Shaping a helical minibinder for an SH3 domain-binding glutamic acid-rich-like protein

A surface rich in hydroxyls, amides and charges is comfortable in water, so a binder must replace the hydrogen bonds it displaces while covering what nonpolar surface it can. This site on the SH3 domain-binding glutamic acid-rich-like protein of Autobranchia posed that problem to an 82-residue minibinder.

Target sequence: MVVKLYTTSVTTNREIFNKQNRIKHVFEAKGIPFEEIDLCQDQEAREIMREKAGIPDLLPPAIFNDDKYCGDFQQFEDSVEDNTLKVFLKME

Starting binder: SSLEIISYAKEQILKQIKILFKIIDDFFNEIIDVILKNESKKEIIKLVEKTTDKYIKNIKNSLEDLELNFKQFADSLIKELN

Computed backbone of the complex, before any changes:
Amino acid sequence: MVVKLYTTSVTTNREIFNKQNRIKHVFEAKGIPFEEIDLCQDQEAREIMREKAGIPDLLPPAIFNDDKYCGDFQQFEDSVEDNTLKVFLKME
Amino acid sequence: SSLEIISYAKEQILKQIKILFKIIDDFFNEIIDVILKNESKKEIIKLVEKTTDKYIKNIKNSLEDLELNFKQFADSLIKELN
Repeated sequence: MVVKLYTTSVTTNREIFNKQNRIKHVFEAKGIPFEEIDLCQDQEAREIMREKAGIPDLLPPAIFNDDKYCGDFQQFEDSVEDNTLKVFLKME
Repeated sequence: SSLEIISYAKEQILKQIKILFKIIDDFFNEIIDVILKNESKKEIIKLVEKTTDKYIKNIKNSLEDLELNFKQFADSLIKELN
């Protein structure tokens, strides 16, 4: 069971950086171990991310537990506000 | 500001182009490595085909990222101008 965060280190959309940083900050603050997968460093990872989620136009940030897509950024934020983050991450 | 959005986008797009150049450079270096490290012409041909297929996929993905970055820059700039 490994939480995976697909990210991009190169984007012209600063909102993507803000979302990625928010997710990482929350994971670190709550002690959730995770693996970061940068689409700029792993050229095959984008296709893998989209295939595993079943969403052909999925963009980072994307949150997975192993091969299971957890949801989008809005669902992530909702889970933090509702104190249900571990349910969102499929850890409970 | 509009000028900050333009400057930032230029920097990011140029980074994406450097990534594309690196992918291309890696392709040719891997081809050279295949030729130098294998004695069988049959095996060399097989590895060249496999390597070419891999890097075509990587280049396609990098070009899609470049396209996306241009579209996102345009969206960001239009939002700032409104």

All structures and outcomes here were computed, and none was confirmed by experiment.

In the starting model, binder helices 1 and 2 met the target loop spanning V10 to N13, and helix 2 also reached target Q43, R46 and L59. Each mutant was compared with the baseline, the best design up to that point. Residues below are the binder's unless assigned to the target.

A9E+Q12K+S76F was predicted to lose affinity. A9 had rested against target T12, Q12 had hydrogen-bonded to the target T11 backbone, and S76 had grazed the same loop. The mutant could not be placed reliably, perhaps because this snug region tolerated added charge and bulk poorly.

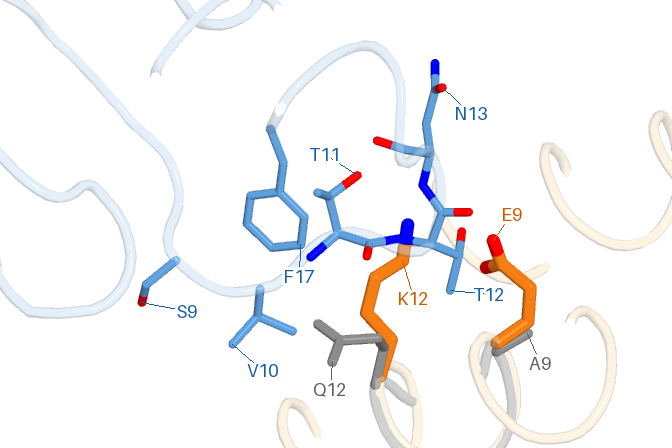
Q12K and A9E are overlaid on the earlier pose near target T11 and T12, with old side chains gray, new ones orange and target residues blue. These views use one predicted model apiece and draw its polar contacts as dashes; some don't hold up in repeat predictions, and the text doesn't count them.

D65E+F73S diminished modelled binding. D65 had formed a salt bridge with target R46, while F73 had contacted target T12. No dependable pose emerged, so either the longer acid or the missing ring could have been responsible.

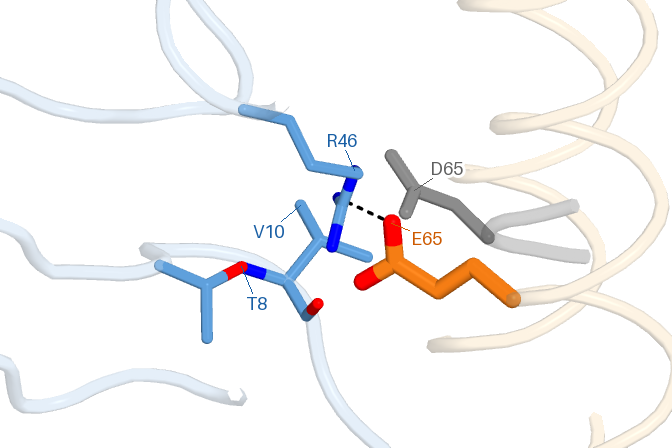
D65E is shown with target T8, V10 and R46.

The Y8F+L68I mutant was expected to gain affinity and became the baseline. F8 gave up a hydrogen bond to the target T11 backbone but kept its ring against target T12, R14 and F17, suggesting that the hydroxyl was dispensable. I68 still met target L59, and Q12 gained contact with target F17.

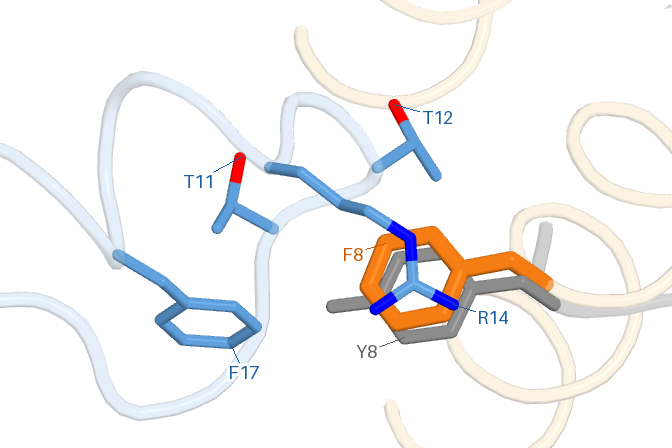
Y8F is shown with target T11, T12, R14 and F17.

Against Q12Y+N69F+F73N, the baseline remained by far the better predicted binder. All three original residues had hydrogen-bonded to target T11 or T12. The mutant's placement was uncertain, and rings in place of two amides may have crowded the loop.

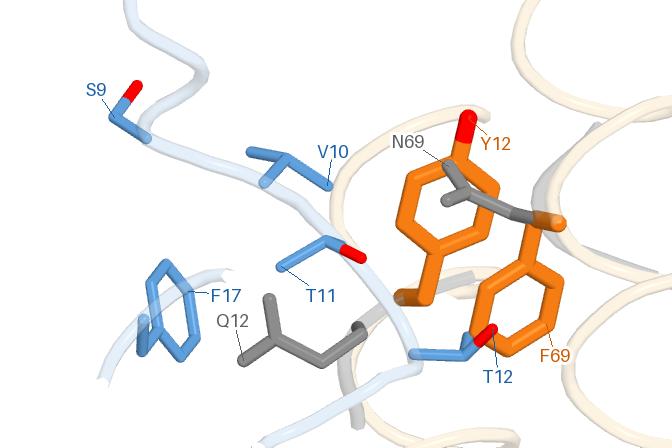
Q12Y and N69F are overlaid on the earlier pose near target V10, T11 and T12.

I19K+N61W+F73I was computed to be a far worse binder than the baseline. I19 had touched target C40, N61 had hydrogen-bonded to target Q43 and R46, and F73 had met target T12. No convincing complex formed, possibly because tryptophan could not fit where a small amide had served.

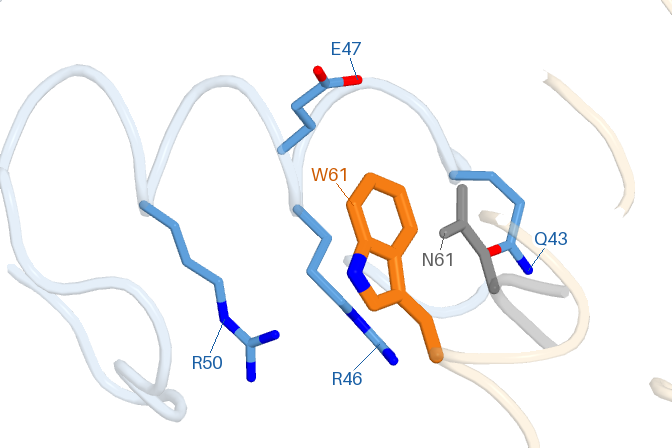
N61W is shown with target Q43, R46 and R50.

For S2V+D65Q+N69I, the prediction was a gain in affinity, and all three changes were kept. Q65 traded the salt bridge for hydrogen bonds to target R46 and the target V10 backbone, plausibly because an amide can donate as well as accept. I69 retained its backbone hydrogen bond to target T12 but lost the side-chain one. Position 2 made no lasting contact.

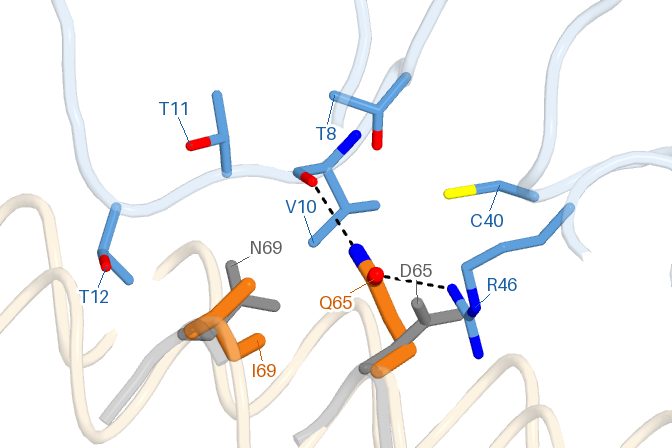
N69I and D65Q are shown with target V10, T12 and R46.

N38E+N58Y+A74K greatly enhanced modelled binding and became the baseline. On helix 2, N58 had touched only target Q43, whereas Y58 lay against target Q43 and E44 and hydrogen-bonded to the latter. I69 gained contact with target V10, while I19 drew away from target C40. Positions 38 and 74 stayed outside the interface, making tyrosine's reach a plausible but unisolated explanation.

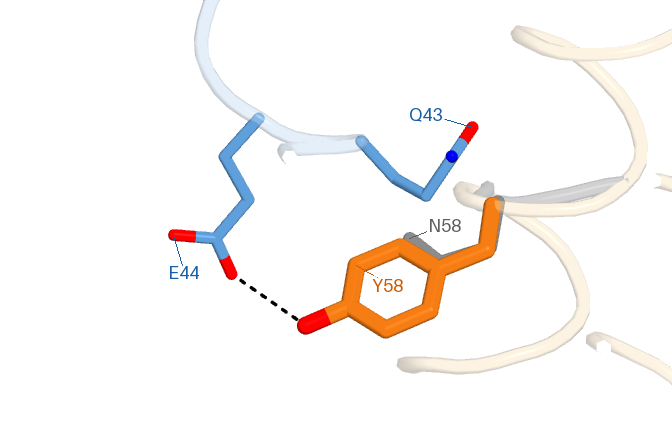
N58Y is shown with target Q43 and E44.

The K15H+N61S+F73V mutant was expected to lose much affinity. K15 had lain against target V10, N61 had bonded to target Q43 and R46, and F73 had met target T12. Shorter side chains may have failed to reach these partners, though no reliable pose showed this.

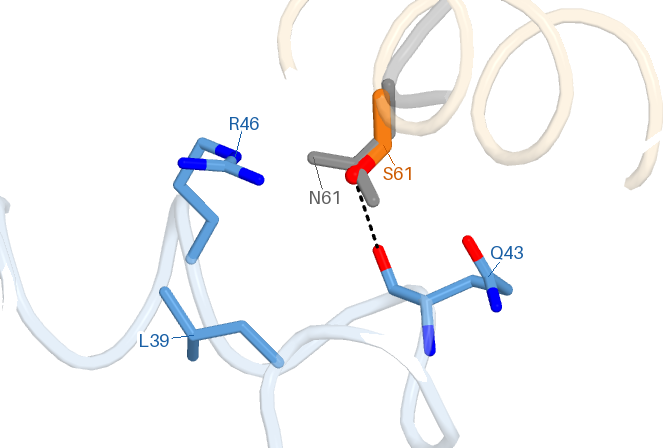
N61S is shown with target L39, Q43 and R46.

Set beside I13Y+I68K, the baseline was predicted to bind far better. The isoleucines had contacted target T12 and L59, respectively. The mutant found no settled position, as might follow from crowding the loop or putting a charge against leucine.

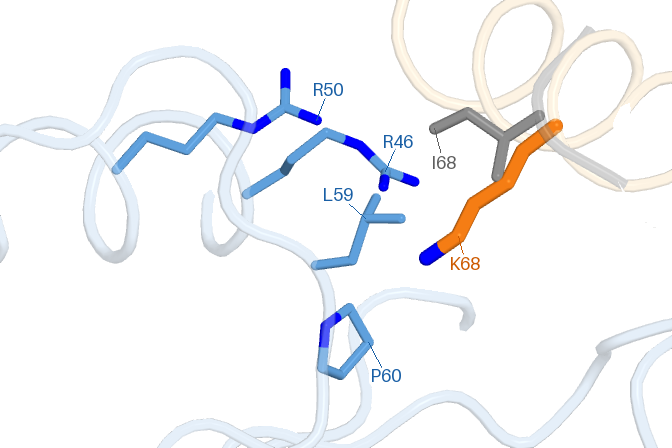
I68K is overlaid on the earlier pose near target R46, R50 and L59.

F8Q+A9Y+K15L was a far worse binder in the calculation. These helix 1 positions had together covered target V10, T12, R14 and F17. Placement became uncertain, perhaps because a useful ring was removed and another was forced into alanine's space.

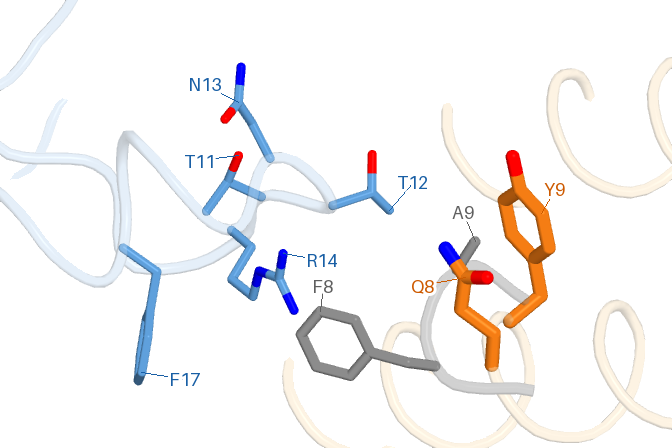
F8Q and A9Y are shown with target T12, R14 and F17.

The prediction for L36E+Y58K was a large loss in affinity. K58 only brushed target Q43 and lost the contacts with target E44, while position 36 remained outside the interface. Neighbouring contacts shifted, and I23 left target Q43. A complementary charge apparently could not replace the ring and hydroxyl, although L36E might also have disturbed the binder's fold.

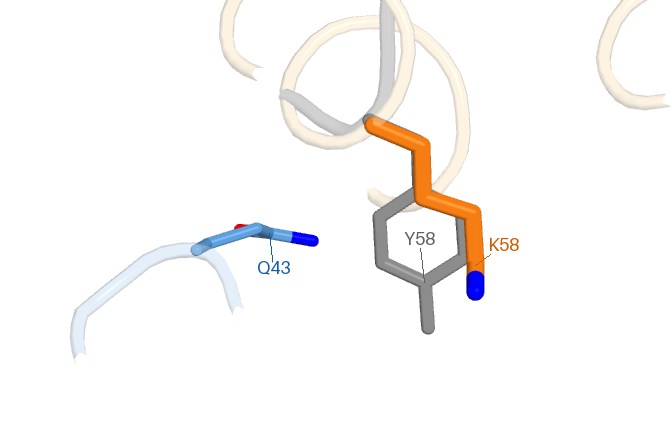
Y58K is shown near target Q43, with the old binder overlaid on the new pose.

F8Y+K15H+Q72H sharply diminished computed binding. F8 and K15 had lain along the target loop, and Q72 had hydrogen-bonded to target T11 and touched target N13. No trustworthy pose remained. Since earlier designs had accommodated Y8, the histidines were the likelier cause.

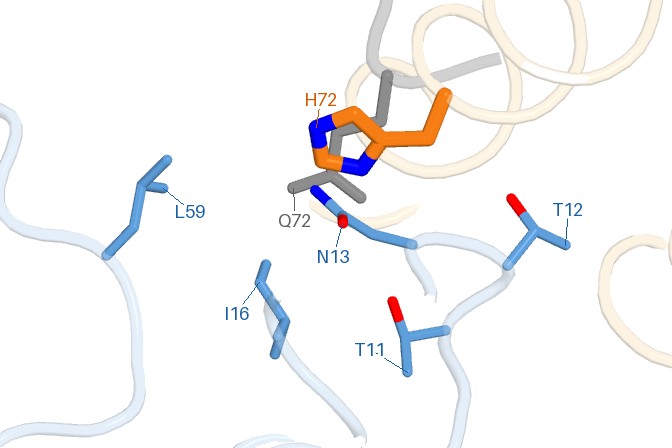
Q72H is shown with target T11, T12 and N13.

The E64A+Q72R+S76Q mutant was expected to bind far more weakly. It removed the acid that paired with target R50 and enlarged two residues beside target N13. Lost attraction or crowding could explain the result, but the complex was too uncertain to distinguish them.

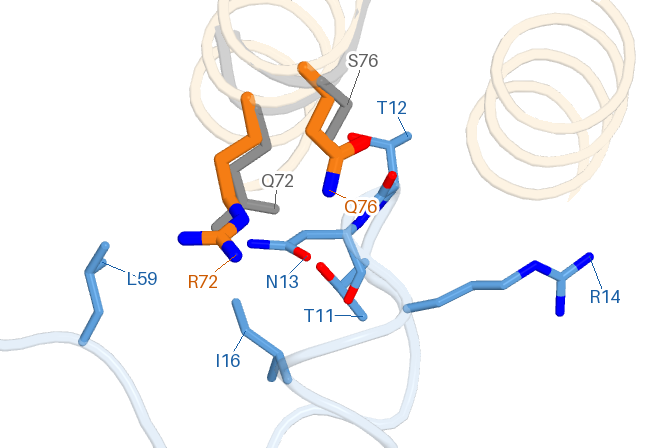
Q72R and S76Q are overlaid on the earlier pose near target T11, T12 and N13.

Compared with A9L+I68V, the baseline was much the stronger modelled binder. The shorter V68 scarcely reached target L59. L9 still touched target T12, but F8 and I13 no longer did, suggesting that leucine held its neighbours away. Contacts gained by Q12, I19 and N61 evidently did not compensate.

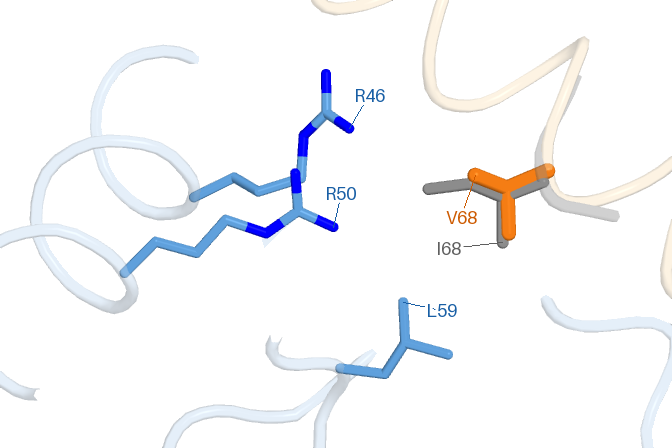
I68V is shown with target R46, R50 and L59.

F8Y+I19T+I23L was a far worse predicted binder than the baseline. Y8 and L23 kept their predecessors' partners, and T19 lost only marginal contacts, which hardly explained so large a drop. Indirect effects may have mattered: despite some gains elsewhere, Y58 lost its hydrogen bond to target E44, and Q65 its bond to target T8.

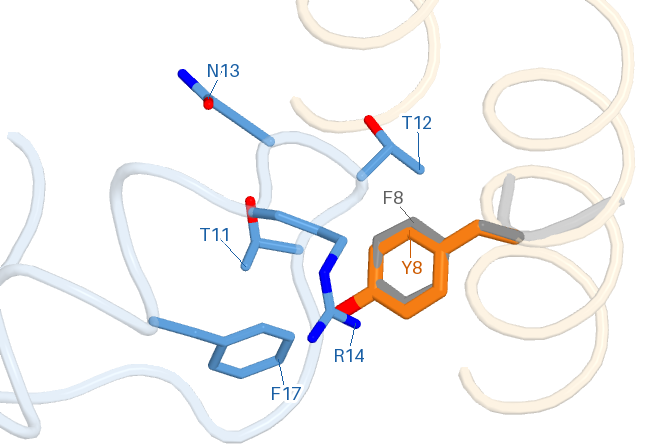
F8Y is shown with target T12, R14 and F17.

For Q65Y+I68K+Q72V, the forecast was a steep loss in affinity. The glutamines had hydrogen-bonded to target T8, V10, T11 and R46, and I68 had covered target L59. Removing both amides while charging a nonpolar contact may explain why no clear binding mode emerged.

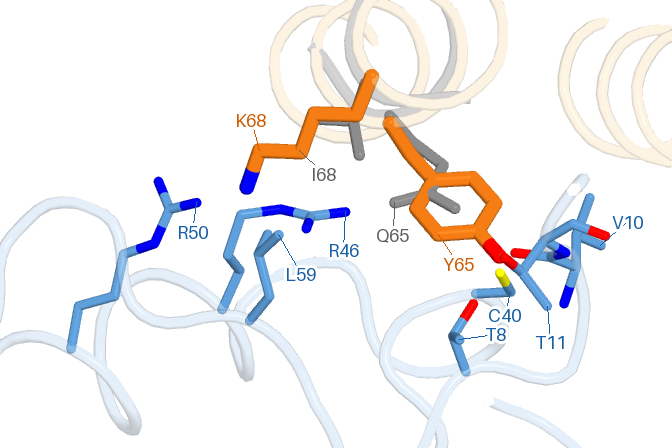
Q65Y and I68K are overlaid on the earlier pose near target V10, R46 and L59.

E67A+I68L+Q72E diminished modelled binding. Position 67 made no lasting contact, L68 still met target L59, and E72 kept glutamine's partners while adding hydrogen bonds to target T12. The contacts did not explain the loss, though stripping water from a carboxylate may have been costly.

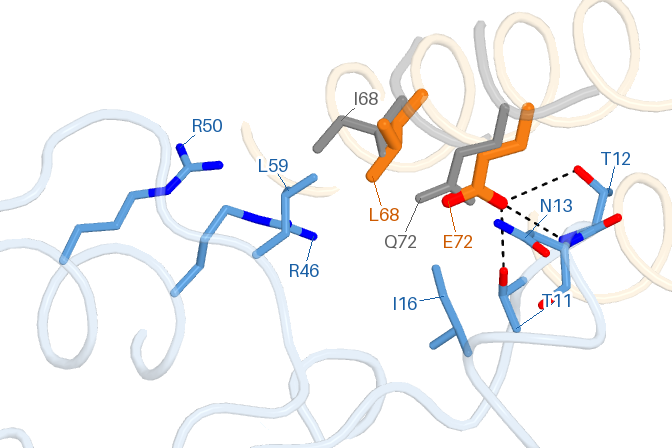
Q72E and I68L are shown with target T11, T12, N13 and L59.

The best design carried S2V+Y8F+N38E+N58Y+D65Q+L68I+N69I+A74K. It was predicted to bind far better than the start, through a confidently modelled interface.

Final binder: SVLEIISFAKEQILKQIKILFKIIDDFFNEIIDVILKEESKKEIIKLVEKTTDKYIKYIKNSLEQLEIIFKQFKDSLIKELN

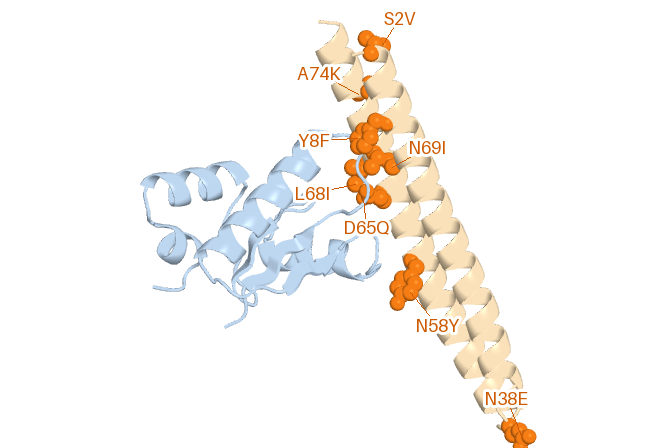
The final complex shows the target in pale blue and the binder in pale orange, with side chains that differ from the start as orange spheres.

The predictions favored close nonpolar contact around target T12, supplied by rings at 8 and 73, a small alanine at 9 and isoleucines at 13 and 69, with another isoleucine at 68 against target L59. They favored neutral amides at 12, 61, 65 and 72 for hydrogen bonds to the target's loops and R46, an acid at 64 facing target R50, and tyrosine at 58 reaching target Q43 and E44. They disfavored mutants that added bulk at 9 or 13, removed a ring at 8, 58 or 73, replaced those amides, or put lysine or valine at 68. Because every mutant combined changes, each preference remained an inference.